# Substitutions in an antibody Fv modelled against a KTSC domain-containing protein

The starting design is an antibody Fv that sits on a helical stretch near the C terminus of its target, a KTSC domain-containing protein from Eubacteriales. All structures and effects described here come from computational prediction of the interface, not from measurement.

Target: MEDINKKFFVQDIPCTIQLQVHQWKVVFSYNGEVVCLKICREGALPEYYVRTAAEWMVEEYLEDRRFEELCQSMS

Starting design: VH: QVQLVQSGAEVRKPGASVKVSCKASGDSYTNYILSWVRQAPGQGLEWMGSIYTGTGRAAYAQKFQGRVTITADESTSTAYMELSSLRSEDTAIYYCARALHGDFAMGSWGKGTLVTVSS VL: DIQMTQSPSTLSASIGDRVTITCRASEGVYDDLAWYQQKPGKAPKLLIYKADTLQSGAPSRFSGSGSGTDFTLTISSLQPDDFATYYCQQYDKFPYTFGGGTKLEIK

Backbone model:
Amino acid sequence: MEDINKKFFVQDIPCTIQLQVHQWKVVFSYNGEVVCLKICREGALPEYYVRTAAEWMVEEYLEDRRFEELCQSMS
Amino acid sequence: QVQLVQSGAEVRKPGASVKVSCKASGDSYTNYILSWVRQAPGQGLEWMGSIYTGTGRAAYAQKFQGRVTITADESTSTAYMELSSLRSEDTAIYYCARALHGDFAMGSWGKGTLVTVSS
Amino acid sequence: DIQMTQSPSTLSASIGDRVTITCRASEGVYDDLAWYQQKPGKAPKLLIYKADTLQSGAPSRFSGSGSGTDFTLTISSLQPDDFATYYCQQYDKFPYTFGGGTKLEIK
């Protein structure tokens, strides 16, 4: 049985969950730059929930960034 | 699925202010983009402004800058639009509309609030 | 501000006809273009977003196409339920702007 919970897409952006120094992180590219968001410390959430949390964090990051870009587009 | 419930019709005199509410229900998303769009009788649609509830940041069409304030209260899942210094040409149906999750098109709309400004 | 020019402003057609409504932006908006349907006394309803993506629950006879500045909404076979006013709207930049609308009437 293969578990692929650590790789997923948000709005067609490939995202990867990684464990780095006892912290779960999600990594993806936005506007040509690597973005790395801290999800939680290892053990703070059940592992099956870490992906759900990661998806929500990426979604909020993208919405916040795009809304800010819209605000800045006003002349 | 998501339902946007707006406050009832309002009648005002020129120079007054009006505050319209828009309550979201039916899902658990707390952060979203909400827009206010108005439609005068027999006319098209006009964007007034938008708010991102995650930060409380709002942006307004230049036409309404200085007269409109859009706010959100996370604890009640309710957004507000307040329009001041009302004129007769502000008579319109005022809609709230919520962006799709993951896209910014306006996927859910309130039923509208008629605001009538007359002497 | 990005001006959205819709044509025609009024369209008369018979049930079963293929109907095309056009929308032109004064500058490029990529594919950040939505189509809304509005019936008298009702709120607008999203039909198409991202220029060509059909909203959940919208009839499959509706389709959208275009990118940049020139966009079309097509109804493949007009039904009685399709009499309404249709608006395009760009959401690439604030201020969001709508087309003037196309009123679709039965011939």

Numbering is sequential along each chain. Binder residues are marked VH or VL, and unmarked residues belong to the target.

VH I33, VH S50, VH Y52, VH R57 and VL F94 surround F67, while VH F104 and VL Y96 lie against L70. VH N31 and VH H101 hydrogen-bond to nearby glutamates, and VL D32 pairs with R66. Each mutant is built on, and compared with, the best design so far, called the reference.

## VH S50R

VH S50, in CDR-H2, rests against F67. With arginine here, predicted binding drops sharply, and no reliable pose emerges. A long, charged side chain probably cannot fit where serine meets the aromatic ring.

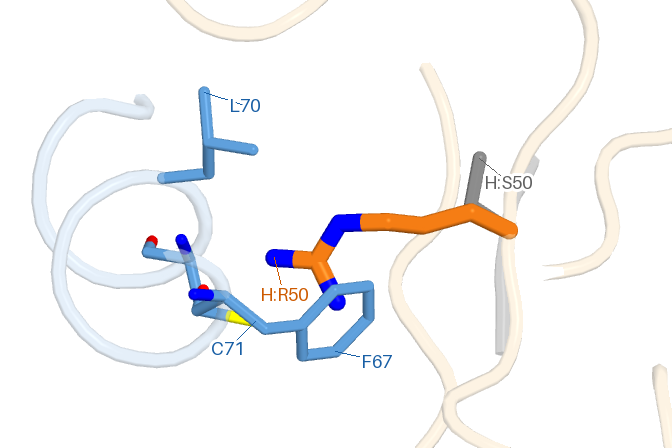
VH S50R superimposed on the reference pose near F67, L70 and C71, with the old side chain gray, the new one orange and target residues blue. In every panel, a dashed line is a polar contact in that particular model; the discussion ignores those that don't recur across predictions.

## VH R57Y

VH R57, in CDR-H2, lies against F67 and C71 and forms a salt bridge with E68. The tyrosine mutant is predicted to bind far worse, and its placement is uncertain. Tyrosine offers nonpolar surface but no positive charge, so losing the E68 pairing is a plausible cause.

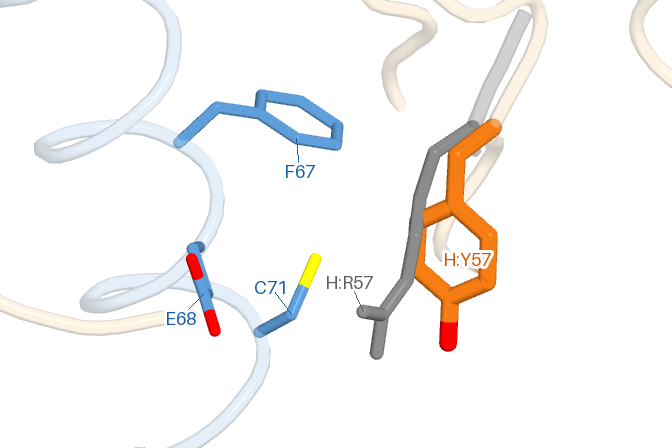
VH R57Y with F67, E68 and C71.

## VH I51Y + VL F94T

VH I51, in CDR-H2, only grazes F67, whereas VL F94, in CDR-L3, covers F67, L70, C71 and M74. This mutant should bind much less avidly than the reference, and it has no dependable pose. Threonine may leave the hydrophobic patch uncovered, or tyrosine may distort CDR-H2; the two effects cannot be separated.

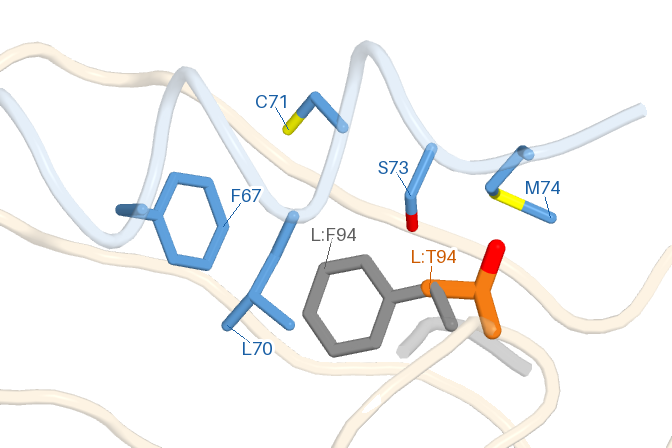
VL F94T superimposed on the reference pose, with F67, L70, C71, S73 and M74.

## VL F94Y

This substitution adds one hydroxyl to the ring that contacts F67, L70, C71 and M74. It severely impairs predicted binding, leaving the pose unresolved. The patch seems to tolerate either the extra length or the polar group poorly.

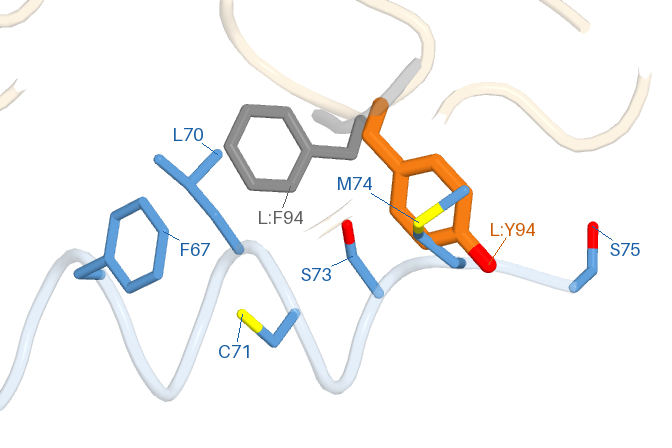
VL F94Y superimposed on the reference pose, with F67, L70, C71, S73, M74 and S75.

## VH G102M

VH G102, in CDR-H3, makes only glancing contact with Q11 and E63. With methionine, computed affinity improves, and the mutant becomes the reference.

The new residue nestles against Q11, E59, L62 and E63, and makes backbone hydrogen bonds to Q11 and E63. Elsewhere, VL D92 gains a salt bridge with R66. The flexible, nonpolar side chain probably fills space between the helix and the Q11 loop that glycine leaves empty.

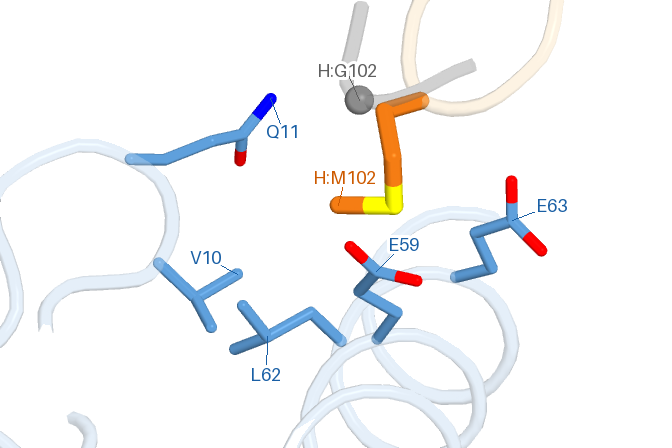
VH G102M with V10, Q11, E59, L62 and E63.

## VH I33L + VH S50E

VH I33, in CDR-H1, and VH S50 both touch F67. This mutant is expected to come out far behind the reference, and no convincing complex is obtained. Burying a carboxylate beside F67 is likely to be costly, although the altered branching of leucine may also contribute.

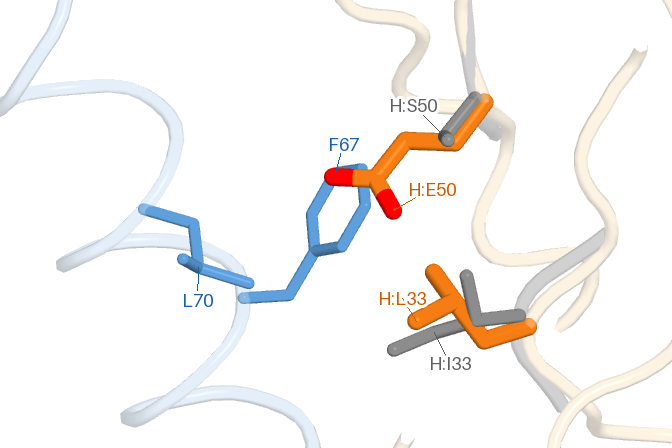
VH I33L + VH S50E superimposed on the reference pose, with F67 and L70.

## VH F104E

VH F104, in CDR-H3, lies across E63, R66 and L70. With glutamate, predicted binding falls steeply, and the Fv cannot be placed reliably. Glutamate could in principle pair with R66, but it removes a broad nonpolar surface and brings negative charge toward E63.

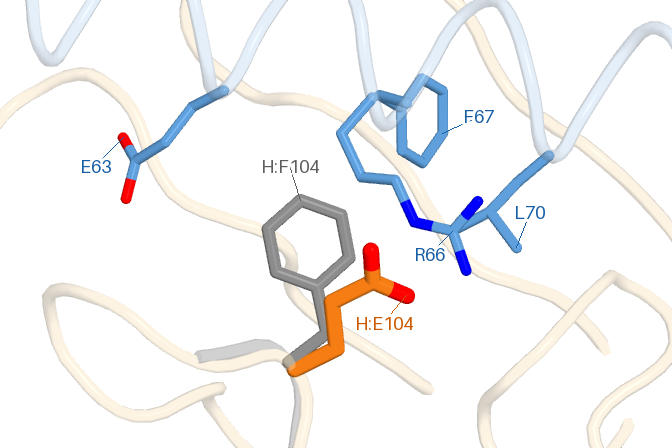
VH F104E superimposed on the reference pose, with E63, R66, F67 and L70.

## VL D32S

VL D32, in CDR-L1, forms a salt bridge with R66. The serine mutant is predicted to bind about as well as the reference, which is kept. Serine makes no lasting target contact, so the bridge appears dispensable, perhaps because VL D92 can also pair with R66.

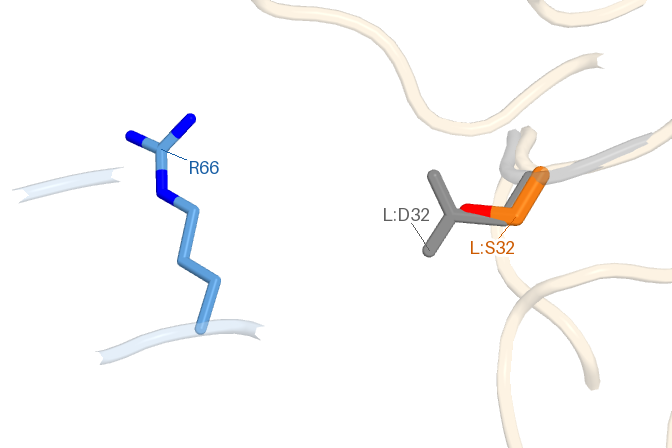
VL D32S with R66.

## VH A59G

VH A59, in CDR-H2, brushes C71 and M74. The glycine mutant should bind far less avidly than the reference.

Glycine lightly touches F67 and C71, and VL D92 loses its salt bridge and backbone hydrogen bond to R66. These changes do not readily explain so large an effect; added backbone flexibility is one possibility.

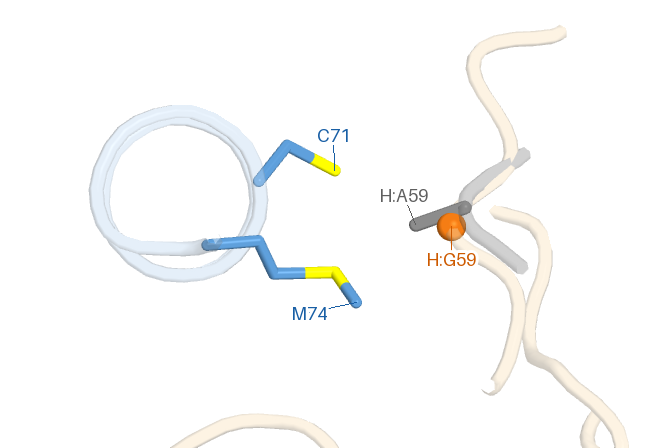
VH A59G with C71 and M74.

## VH Y52R

VH Y52, in CDR-H2, lies against E63, D64 and F67. Arginine improves modelled binding and is carried forward.

It keeps the packing against E63 and F67 and forms salt bridges with both E63 and D64, while VH N31 gains a hydrogen bond to D64. Arginine seems to suit this boundary between acidic and hydrophobic surfaces, offering a charged tip on a long aliphatic stem.

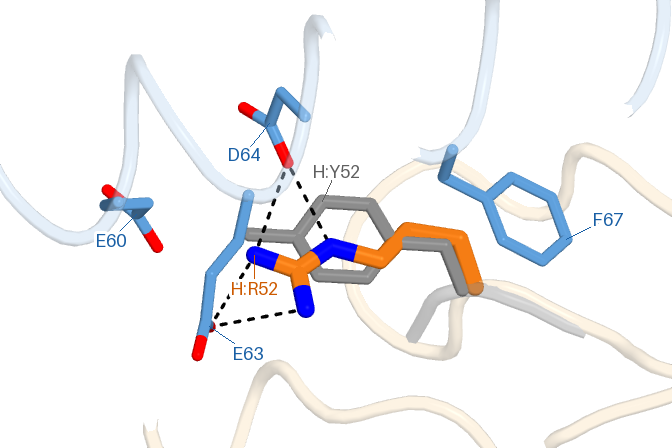
VH Y52R with E60, E63, D64 and F67.

## VH I33Y

VH I33 contacts F67 alone. With tyrosine, computed affinity is lower than that of the reference.

The ring reaches E63 as well as F67 and hydrogen-bonds to D64, but VH M102 loses its backbone hydrogen bond to Q11. The added bulk may displace CDR-H3, offsetting the new contacts.

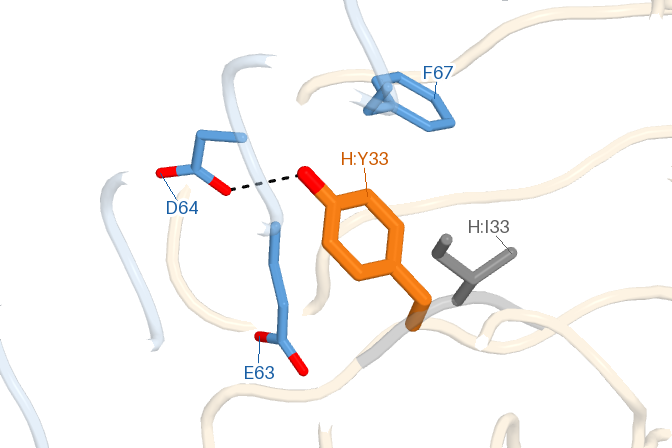
VH I33Y with E63, D64 and F67.

## VH S28T

VH S28, in CDR-H1, has no consistent target contact. The threonine mutant is expected to come out level with the reference, and it is not adopted. Threonine also stays clear of the target. The salt bridge between VL D92 and R66 disappears, apparently at little cost.

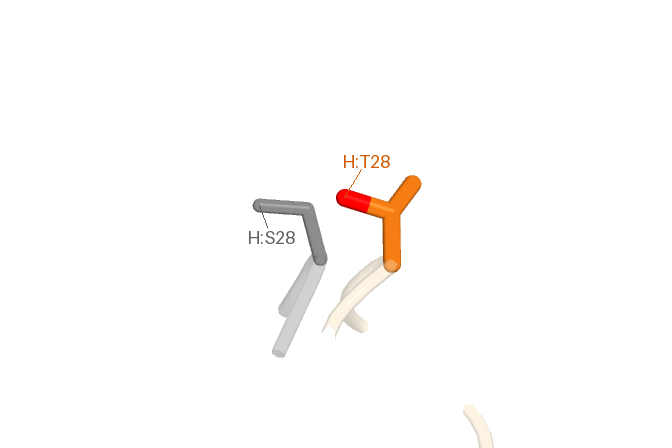
VH S28T, with no target residue close enough to draw.

## VH I33V + VL F94L

VH I33 touches F67, and VL F94 spans F67, L70, C71 and M74. With both replaced, predicted binding rises, and this mutant becomes the reference.

Valine stays against F67, while leucine keeps L70, C71 and M74 but gives up F67. VL D92 loses both its interactions with R66. Smaller hydrophobic side chains may let the helix seat more comfortably, but the contacts do not explain the gain, and neither substitution can be credited alone.

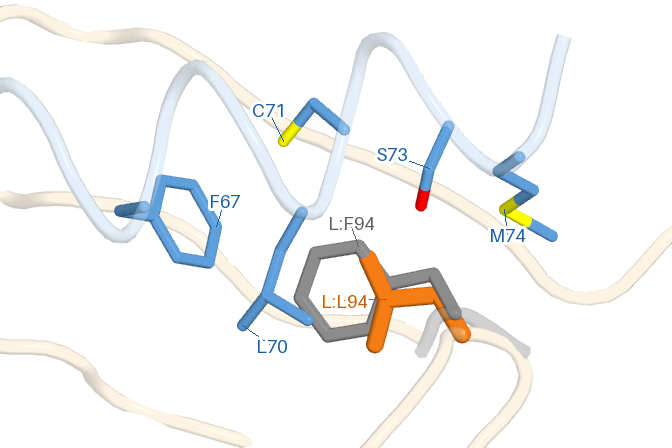
VL F94L with F67, L70, C71, S73 and M74.

## VH R52K + VH F104H

VH R52 bridges E63 and D64 and lies against F67, while VH F104 now contacts E63, R66, F67 and L70. The mutant is predicted to bind worse than the reference.

Lysine keeps the packing and the D64 salt bridge but loses the bridge to E63. Histidine touches only F67. Either the reduced charge pairing or the smaller, more polar ring could be responsible.

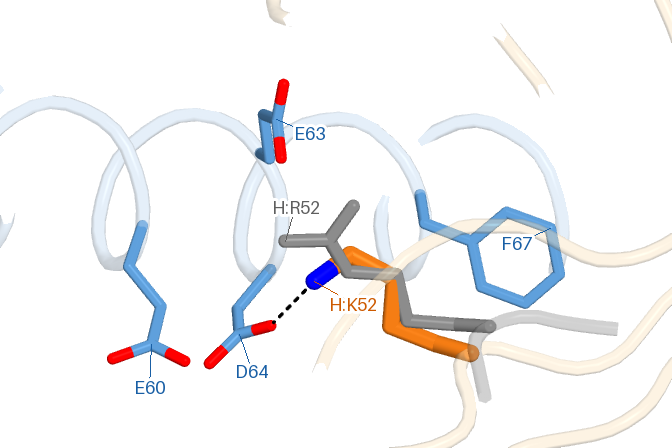
VH R52K with E60, E63, D64 and F67.

## VH Y29I

VH Y29, in CDR-H1, skims W56 and E59. The isoleucine mutant should bind much as the reference does, and it is not retained. Isoleucine makes no persistent contact, suggesting that the tyrosine contributes little at this edge.

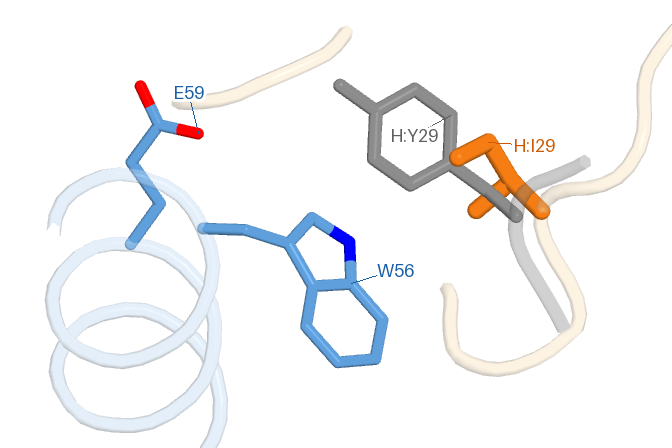
VH Y29I with W56 and E59.

## VH R52E

This substitution reverses the charge of the residue that pairs with E63 and D64 and rests on F67. It greatly impairs predicted binding, and no credible pose results. Repulsion from the two target carboxylates is the likely reason, consistent with the gain from arginine here.

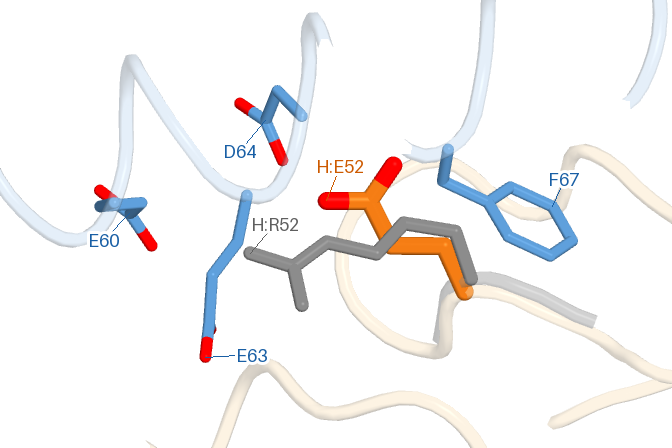
VH R52E superimposed on the reference pose, with E60, E63, D64 and F67.

## Final design

The best design overall carries VH I33V + VH Y52R + VH G102M + VL F94L. Its interface is modelled with confidence, and it is predicted to bind far better than the starting design.

Final sequence: VH: QVQLVQSGAEVRKPGASVKVSCKASGDSYTNYVLSWVRQAPGQGLEWMGSIRTGTGRAAYAQKFQGRVTITADESTSTAYMELSSLRSEDTAIYYCARALHMDFAMGSWGKGTLVTVSS VL: DIQMTQSPSTLSASIGDRVTITCRASEGVYDDLAWYQQKPGKAPKLLIYKADTLQSGAPSRFSGSGSGTDFTLTISSLQPDDFATYYCQQYDKLPYTFGGGTKLEIK

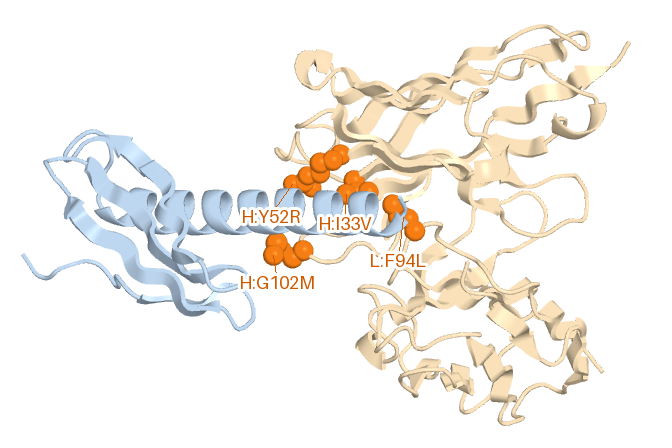
The whole final complex, with the target pale blue, the binder pale orange and side chains that differ from the start as orange spheres.

## What the predictions favor

The predictions favor close, nonpolar coverage of F67, L70, C71 and M74. Compact side chains, VH V33 and VH S50, suit F67, while VH F104 supplies a broad ring and VL L94 covers the rest of the patch, with VH W47 and VL P95 beside M74. Valine and leucine are supported only as a pair.

Along the acidic flank, they favor arginine at VH 52 for E63 and D64, and at VH 57 for E68, with VH N31 and VH H101 providing hydrogen bonds. Methionine at VH 102 extends the interface toward Q11 and L62. Salt bridges to R66 appear optional, and VH 28 and VH 29 seem tolerant of the changes tried.

The predictions disfavor charged side chains at VH 50, glutamate at VH 52 or VH 104, tyrosine at VH 33, VH 57 or VL 94, and glycine at VH 59. On this target, fit and charge complementarity appear to matter more than simply adding contacts.